Substitutions in a nanobody against a Maribacter HMA domain-containing protein

The target, an HMA domain-containing protein from an unclassified Maribacter, or possibly one domain of it: MSNSILRQDVVEKNTSIEHNQRTSTAIVGIDGMACQEGCADKIGLNLQNTPGVIAAEVSYEKKEALVKFNPEVVSIAELESVITSTKVKTYVYSINSITIKE

The starting nanobody, numbered sequentially along the chain: QVQLVESGGGLVQAGDSLRVSCAGSGFFSSLLLLGWFRQAPGKEREFVASIIYNGSTIYADSVRGRFTISRDNAESMMYLQMNSLKPEDTAVYYCAASLTVTRDRYKEERYDYWGQGTQVTVSS

The predicted pose of the binder on its target:
């Protein structure tokens, strides 16, 4: 029975899943980083490990994160929380701006 | 492009309530900063209220406790519920938005997209 009656009712919604995935890019201004290796790289790692984040680059020199993400999986508020809750020594990270690039 | 269109203005009596709406098009859910401004005849446009992506709101002192701003990203709408209206609330009300949020949410220059306005008139 190659076309089970029940399996056809659950037909995969679309073989072009990547075609249906939405992506957004945010530029997040960050205060409180002290260096690339300790602060910026740790924030970047935490962002990269967050479900829904496709790519993240954090620059100490620019004082910002560039984050590509799926807005149906992770929100701007959640990305903000990942950044501000990152623990490196006693540093405190805060966000001074967020811009969405469309 | 993002377009914003206000509606729901009208003539009411002092003490009445009124809800004005802002319908958005384009990338509404990406508008991290939304706000309402108003301009009475012969006066400068002034800040009324703002709401950002995380639900945080601020209000001008003159409306705090009487007005409530809200947003509905699923419907691409922003609202301003105005209670206990006074004649001094008479103005053209403008919705405004930006893809960028910073700390100065009360400043006009932080808003890149503007509607054409809806008239609210409160008679004594």
């Amino acid at each position: 029975m190659s076309n089970s009656i029940l399996r056809q009712d659950v037909v995969e919604k679309n073989t072009s899943i990547e075609h249906n995935q939405r992506t957004s890019t945010a530029i997040v201004g960050i205060d409180g980083m002290a260096c690339q290796e300790g602060c910026a790289d740790k924030i970047g790692l935490n962002l990269q490990n967050t479900p829904g984040v496709i790519a993240a680059e954090v620059s100490y020199e620019k004082k910002e994160a560039l984050v590509k993400f799926n807005p149906e999986v992770v929100s701007i508020a959640e990305l903000e929380s990942v950044i501000t809750s990152t623990k490196v020594k006693t540093y405190v990270y805060s966000i001074n701006s967020i811009t969405i690039k469309e | 492009q993002v377009q914003l269109v206000e509606s729901g203005g009208g003539l009411v009596q002092a003490g009445d309530s009124l809800r004005v709406s802002c319908a958005g098009s384009g990338f509404f859910s990406s508008l991290l900063l939304l706000g309402w401004f108003r301009q009475a005849p012969g006066k400068e446009r002034e800040f009324v209220a703002s709401i950002i992506y995380n639900g945080s709101t601020i209000y001008a002192d003159s409306v705090r406790g009487r007005f409530t701003i809200s947003r509905d990203n699923a419907e691409s709408m922003m609202y301003l519920q105005m209670n206990s209206l006074k004649p001094e609330d008479t103005a053209v009300y403008y919705c405004a938005a930006s893809l960028t949020v910073t700390r100065d949410r009360y400043k006009e220059e932080r808003y890149d997209y503007w509607g054409q306005g809806t008239q609210v008139t409160v008679s004594s």

All structures and binding effects here are computed predictions, not measurements.

Problem. With the starting nanobody as the template, what does Ser29Asp + Leu99Arg do?

Solution. The variant ranks better and becomes the template. In CDR1, Ser29 has no steady contact, whereas Asp29 forms a salt bridge with the target's Arg22. In CDR3, Arg99 keeps leucine's backbone hydrogen bond to the target's Ile100, adds packing against Ile100 and Glu102, and pairs with Glu102's charge. Nearby, the binder's Phe27 shifts from the target's Glu102 to Arg22, and Ser30 lets go of Glu102. Matching charges plausibly helps, though the credit cannot be divided between the substitutions.

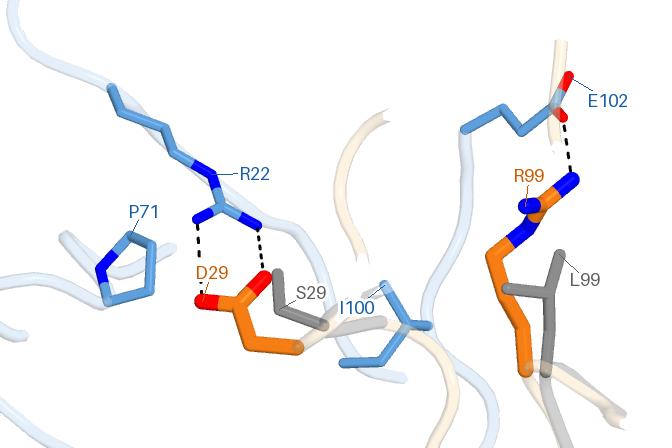
Ser29Asp + Leu99Arg beside the target's Arg22, Pro71, Ile100 and Glu102, with old side chains gray, new ones orange and target residues blue. Each close-up shows one of several predicted models, with close polar atoms joined by dashes; the text counts only contacts that most of the models share.

Problem. How does Val101Leu + Tyr113Ser, both in CDR3, compare with this template?

Solution. It is inferior by the score. Val101 both hydrogen-bonds through its backbone to the target's Ile98 and packs against it; leucine keeps only the bond. Position 113 makes no steady contact either way. Phe27 and Ser30 regain the target's Glu102, while Arg99 stops packing on it. Valine's compact, strand-favoring shape may fit better, but Tyr113Ser could also contribute.

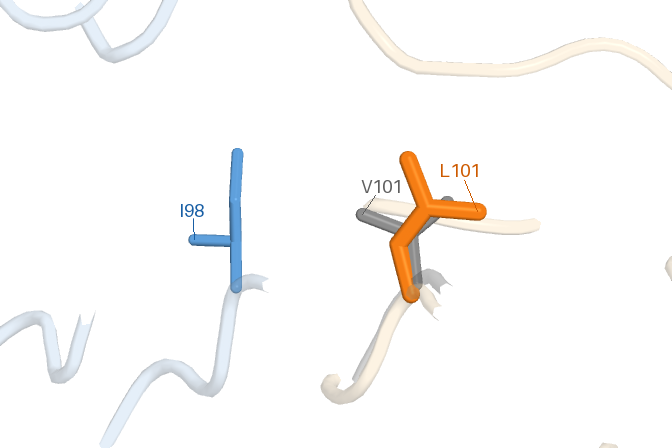
Val101Leu next to the target's Ile98.

Problem. What happens with Tyr53Thr in CDR2?

Solution. The variant ranks far worse, and no reliable complex is predicted. In the template, Tyr53 lies against the target's helical Ile76, Ala77 and Glu80 and its strand residue Ile98, and hydrogen-bonds to Glu80. Threonine also has a hydroxyl, but is probably too short to span this surface.

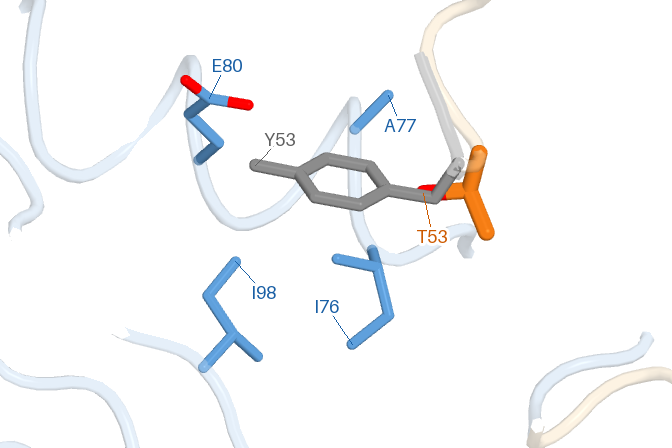
Tyr53Thr, overlaid on the template's pose, with the target's Ile76, Ala77, Glu80 and Ile98.

Problem. And Leu32Tyr + Tyr53Phe?

Solution. This is far inferior by the score, with no trustworthy placement on the target. The template's Leu32, in CDR1, rests on the target's Ile98 and Ile100, where a tyrosine may be too bulky. Phe53 retains a ring but lacks the hydroxyl for bonding to the target's Glu80. Either change could be responsible.

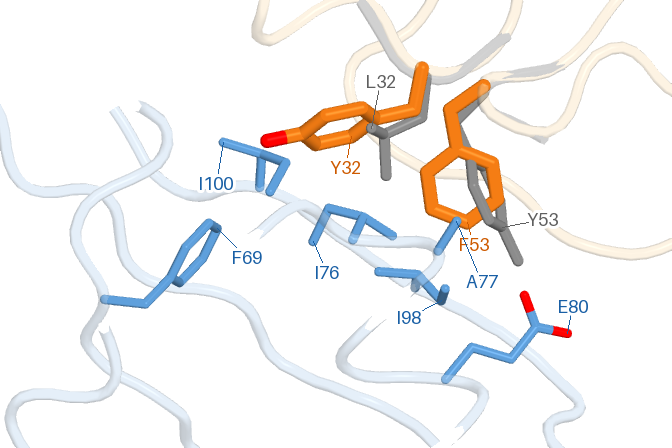
Leu32Tyr + Tyr53Phe, overlaid on the template's pose, with the target's Phe69, Ile76, Ala77, Glu80, Ile98 and Ile100.

Problem. Where does Asp29Ala + Arg99Gly rank?

Solution. It ranks far worse, and its binding position is uncertain. The substitutions remove the charges that pair with the target's Arg22 and Glu102. Glycine also has no side chain to lay against the target's Ile100, and its flexibility may loosen the backbone pairing there.

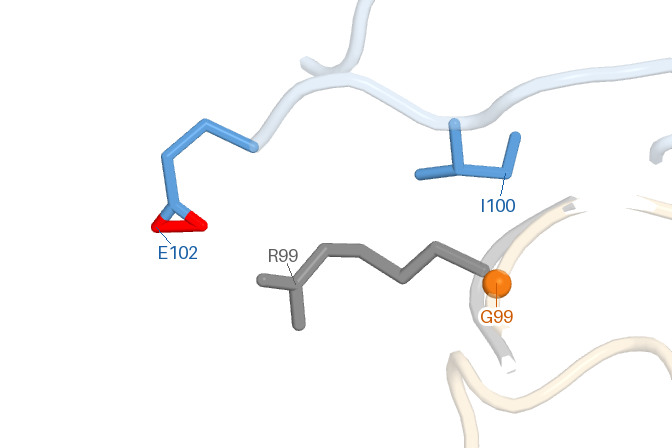
Arg99Gly beside the target's Ile100 and Glu102.

Problem. What comes of Leu32Met + Val101Leu?

Solution. The variant is far inferior by the score and yields no dependable pose. The template's Leu32 and Val101 both pack on the target's Ile98, and Leu32 also covers Ile100. Both replacements are hydrophobic, which suggests that shape matters here too. The earlier Leu101 variant fell less far, but it also changed position 113, so methionine's share is unclear.

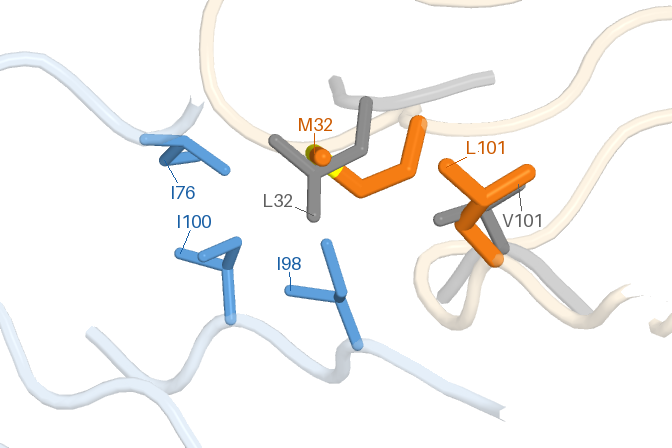
Leu32Met + Val101Leu with the target's Ile76, Ile98 and Ile100.

Problem. How does Leu32Ile + Arg99Ile fare?

Solution. It ranks far worse, without a credible docked arrangement. Isoleucine branches closer to the backbone than leucine, which may disturb position 32's fit on the target's Ile98 and Ile100. At 99, it offers neither arginine's reach nor a charge for the target's Glu102. The two effects cannot be separated.

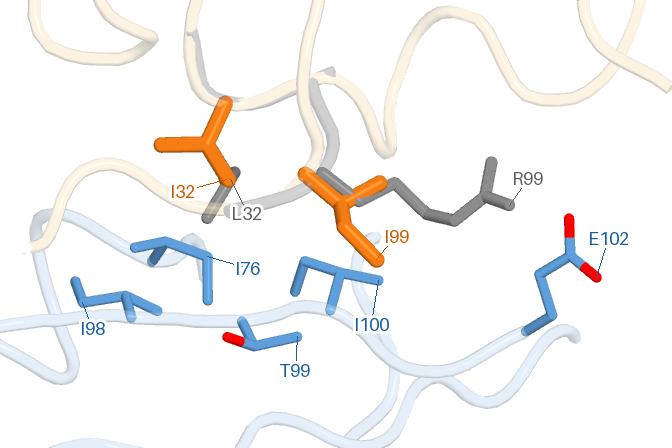
Leu32Ile + Arg99Ile, overlaid on the template's pose, with the target's Ile76, Ile98, Thr99, Ile100 and Glu102.

Problem. What does Arg99Thr do by itself?

Solution. By the score, it is far inferior. Threonine preserves the backbone hydrogen bond to the target's Ile100, but the packing on Ile100 and Glu102 disappears, as does the salt bridge. This single substitution shows that the side chain matters, probably for both its length and its charge.

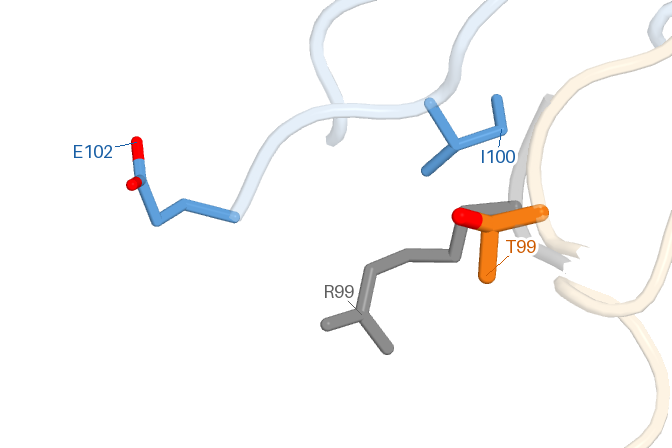
Arg99Thr beside the target's Ile100 and Glu102.

Problem. Further along CDR3, what about the binder's Thr102His?

Solution. The variant ranks far worse. Histidine packs on the target's Ser97 as threonine does, but other contacts shift. The binder's Arg103 engages the target's Asp31, Ser94 and Asn96, while Phe27 and Asp29 lose the target's Arg22 and Arg99 stops packing on Ile100. The larger ring may tilt the nanobody, trading contacts at one end of the site for less useful ones at the other.

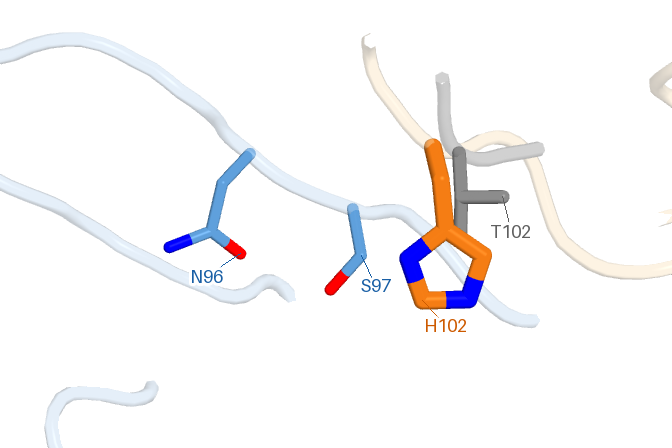
Thr102His with the target's Asn96 and Ser97.

Problem. How does Leu32Met + Arg99Trp compare?

Solution. It is far inferior by the score, and the prediction cannot place it with confidence. Tryptophan is large but rigid and uncharged, so it cannot reproduce arginine's salt bridge to the target's Glu102. Methionine may also alter the packing that Leu32 provides on the target's Ile98 and Ile100.

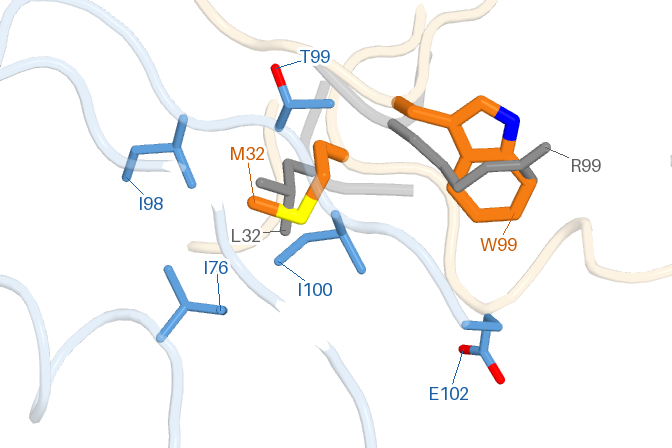
Leu32Met + Arg99Trp with the target's Ile76, Ile98, Thr99, Ile100 and Glu102.

Problem. What follows from Arg105Thr + Asp112Ser in CDR3?

Solution. The variant is superior by the score, and both substitutions enter the template. Neither position touches the target steadily, before or after. The binder's Thr102 gains a hydrogen bond to the backbone of the target's Asn96, while Thr100 stops packing on the target's Thr99. An indirect effect on loop shape is possible, but the contacts do not settle the cause.

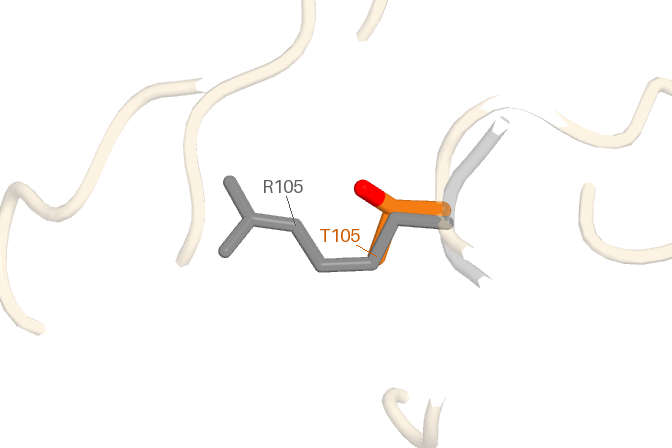
Arg105Thr, with no target residue near enough to draw.

Problem. Against this template, where does Ser30Ala + Val101Arg stand?

Solution. It ranks far worse. Ala30 packs on the target's Ile100 as serine does. Arg101 keeps the backbone bond to the target's Ile98 and gains a salt bridge to Glu80, but gives up valine's packing on Ile98. Phe27 also leaves the target's Arg22, and Arg99 no longer packs on Ile100. The new charge pair apparently cannot make up for the lost fit.

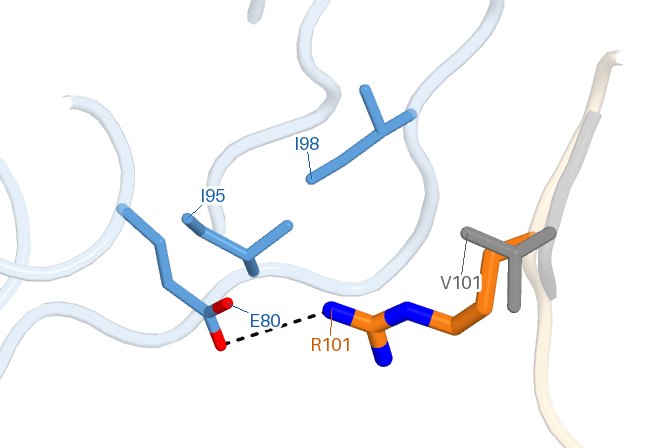
Val101Arg with the target's Glu80, Ile95 and Ile98.

Problem. What is the effect of Thr100Gly?

Solution. The variant is inferior by the score. Thr100 hydrogen-bonds to the target's Thr99, whereas glycine only grazes Ile98 and Thr99. The neighboring Val101 also loses its packing on the target's Ile98. Threonine probably both supplies a polar contact and keeps this stretch of CDR3 extended.

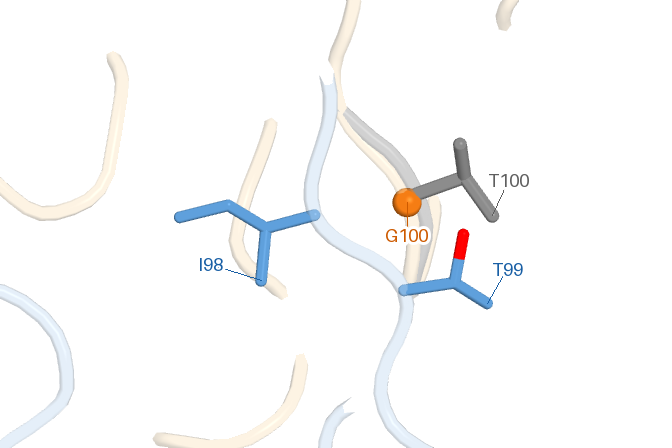
Thr100Gly beside the target's Ile98 and Thr99.

Problem. And Arg99Ala?

Solution. It ranks far worse. Like threonine, alanine holds the backbone bond to the target's Ile100 but loses arginine's packing and its salt bridge with Glu102. Phe27 comes off the target's Arg22 as well. Backbone pairing alone again seems insufficient at this position.

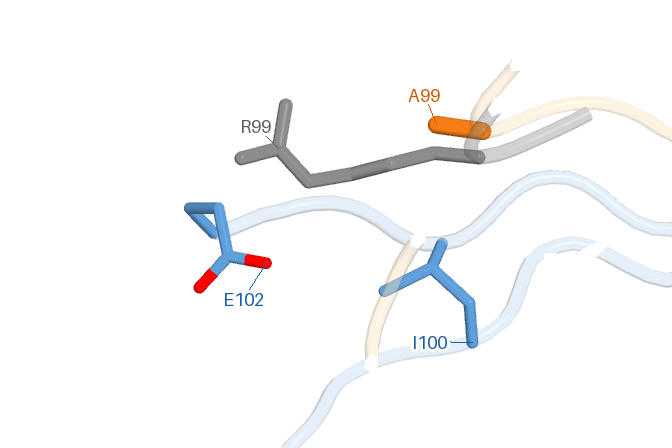
Arg99Ala beside the target's Ile100 and Glu102.

Problem. How does Tyr53Asp fare?

Solution. It is far inferior by the score, with no convincing complex. Aspartate removes the ring that covers the target's Ile76, Ala77 and Ile98, and would bring a negative charge near Glu80. Since neutral threonine also does badly, the missing ring may be explanation enough.

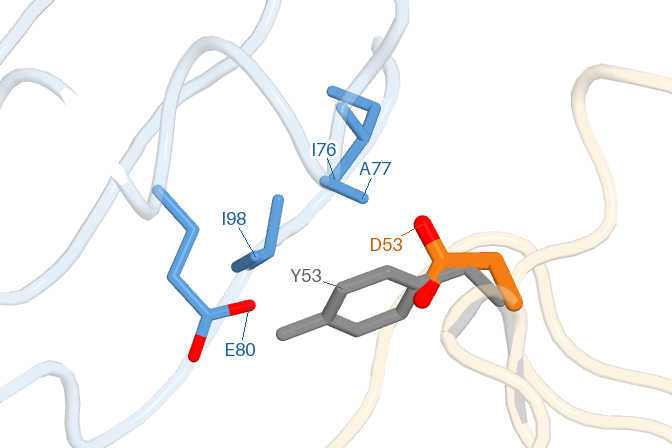
Tyr53Asp, overlaid on the template's pose, with the target's Ile76, Ala77, Glu80 and Ile98.

Problem. What does Ser30Arg + Arg103Lys do?

Solution. The variant ranks worse. Arg30 keeps serine's packing on the target's Ile100 and adds hydrogen bonds to Ser24 and to the backbones of Thr23 and Glu102. Arg99 also gains a bond to the backbone of the target's Ile100. However, Arg30 sits close to the target's positively charged Arg22, and repulsion may outweigh these gains. Position 103 only brushes the target's Asn96 with either side chain, though a contribution from it cannot be excluded.

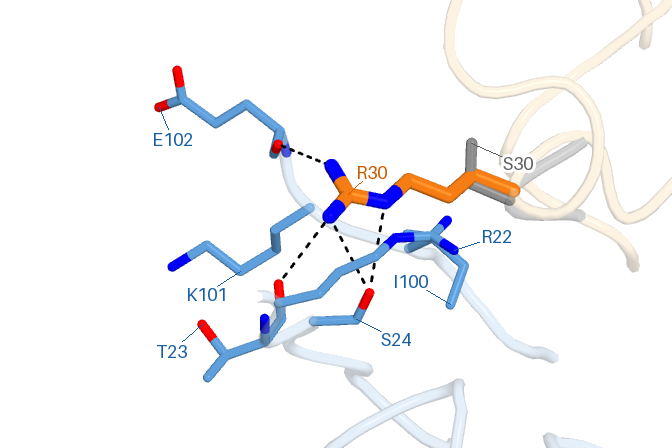
Ser30Arg with the target's Arg22, Thr23, Ser24, Ile100, Lys101 and Glu102.

Problem. What about Arg110Lys in CDR3?

Solution. The variant is superior by the score and becomes the template. The positive charge is retained, and neither side chain has a steady target contact. The hydrogen bond from the binder's Thr102 to the target's Asn96 disappears, so it seems dispensable. The contacts do not explain the gain.

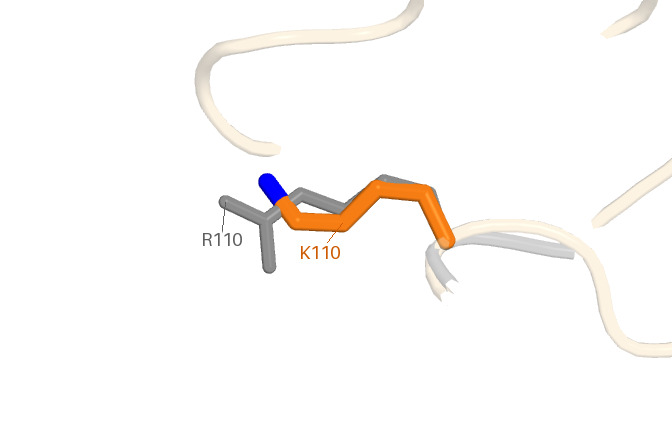
Arg110Lys, with no target residue near enough to draw.

Problem. How does Asp29Glu + Val101Tyr compare?

Solution. It ranks far worse. Glu29 has aspartate's charge but fails to keep the salt bridge to the target's Arg22. Tyr101 retains the backbone bond to the target's Ile98 but packs on Ser97 instead. The binder's Asn54 and Arg103 pick up the target's Glu80 and Asp31, respectively, while Arg99 loses its packing on Ile100. Either larger side chain may be shifting the fit.

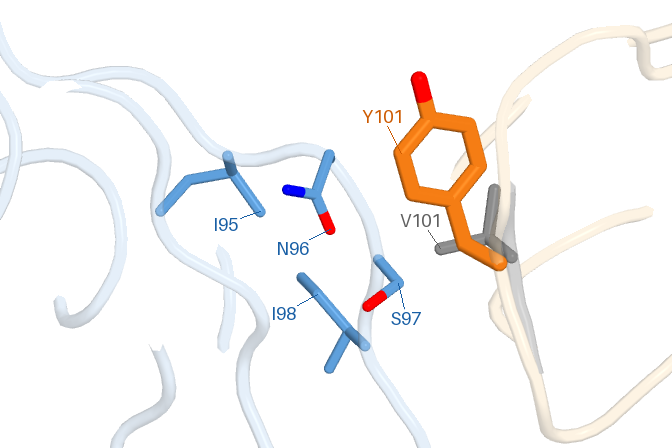
Val101Tyr with the target's Ile95, Asn96, Ser97 and Ile98.

The best design overall carries Ser29Asp + Leu99Arg + Arg105Thr + Arg110Lys + Asp112Ser. It ranks far better than the starting nanobody, and its interface is predicted with confidence.

Its sequence: QVQLVESGGGLVQAGDSLRVSCAGSGFFDSLLLLGWFRQAPGKEREFVASIIYNGSTIYADSVRGRFTISRDNAESMMYLQMNSLKPEDTAVYYCAASRTVTRDTYKEEKYSYWGQGTQVTVSS

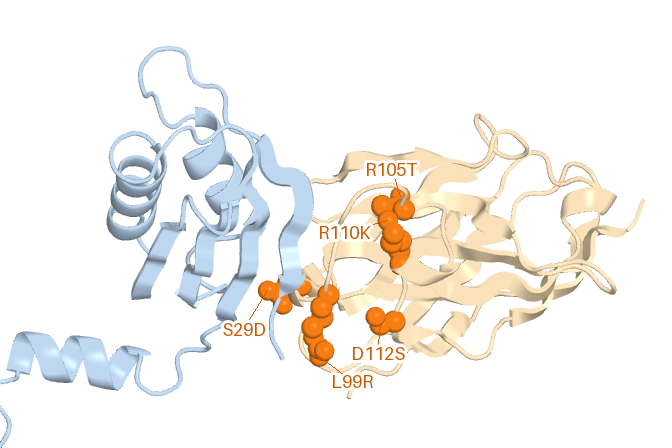
The final complex, with the target pale blue, the binder pale orange and the side chains that differ from the start as orange spheres.

What does this target want from a binder? The predictions favor a CDR3 that runs along the target's strand, with backbone bonds from position 99 to the target's Ile100 and from 101 to its Ile98. At 99 they favor long, positive arginine, which packs on the target's Ile100 and Glu102, although its salt bridge is not evident in the final model. Threonines at 100 and 102 meet the target's Thr99 and Ser97, and compact valine at 101 packs on its Ile98.

Around this strand, the predictions favor Leu32 over the target's Ile98 and Ile100, and Tyr53 reaching to the helix and bonding with Glu80. Phe27 and Asp29 meet the target's Arg22, and small Ser30 rests on its Ile100. The evidence for positions 29, 30, 32 and 101 comes only from paired substitutions, so it is less certain.

The predictions disfavor short side chains at 53 and 99, glycine at 100, larger residues at 101 and 102, and probably a positive charge beside the target's Arg22. Added salt bridges and hydrogen bonds accompany a worse rank when the existing packing is lost. CDR3 positions away from the interface can improve the rank, for reasons the contacts leave open.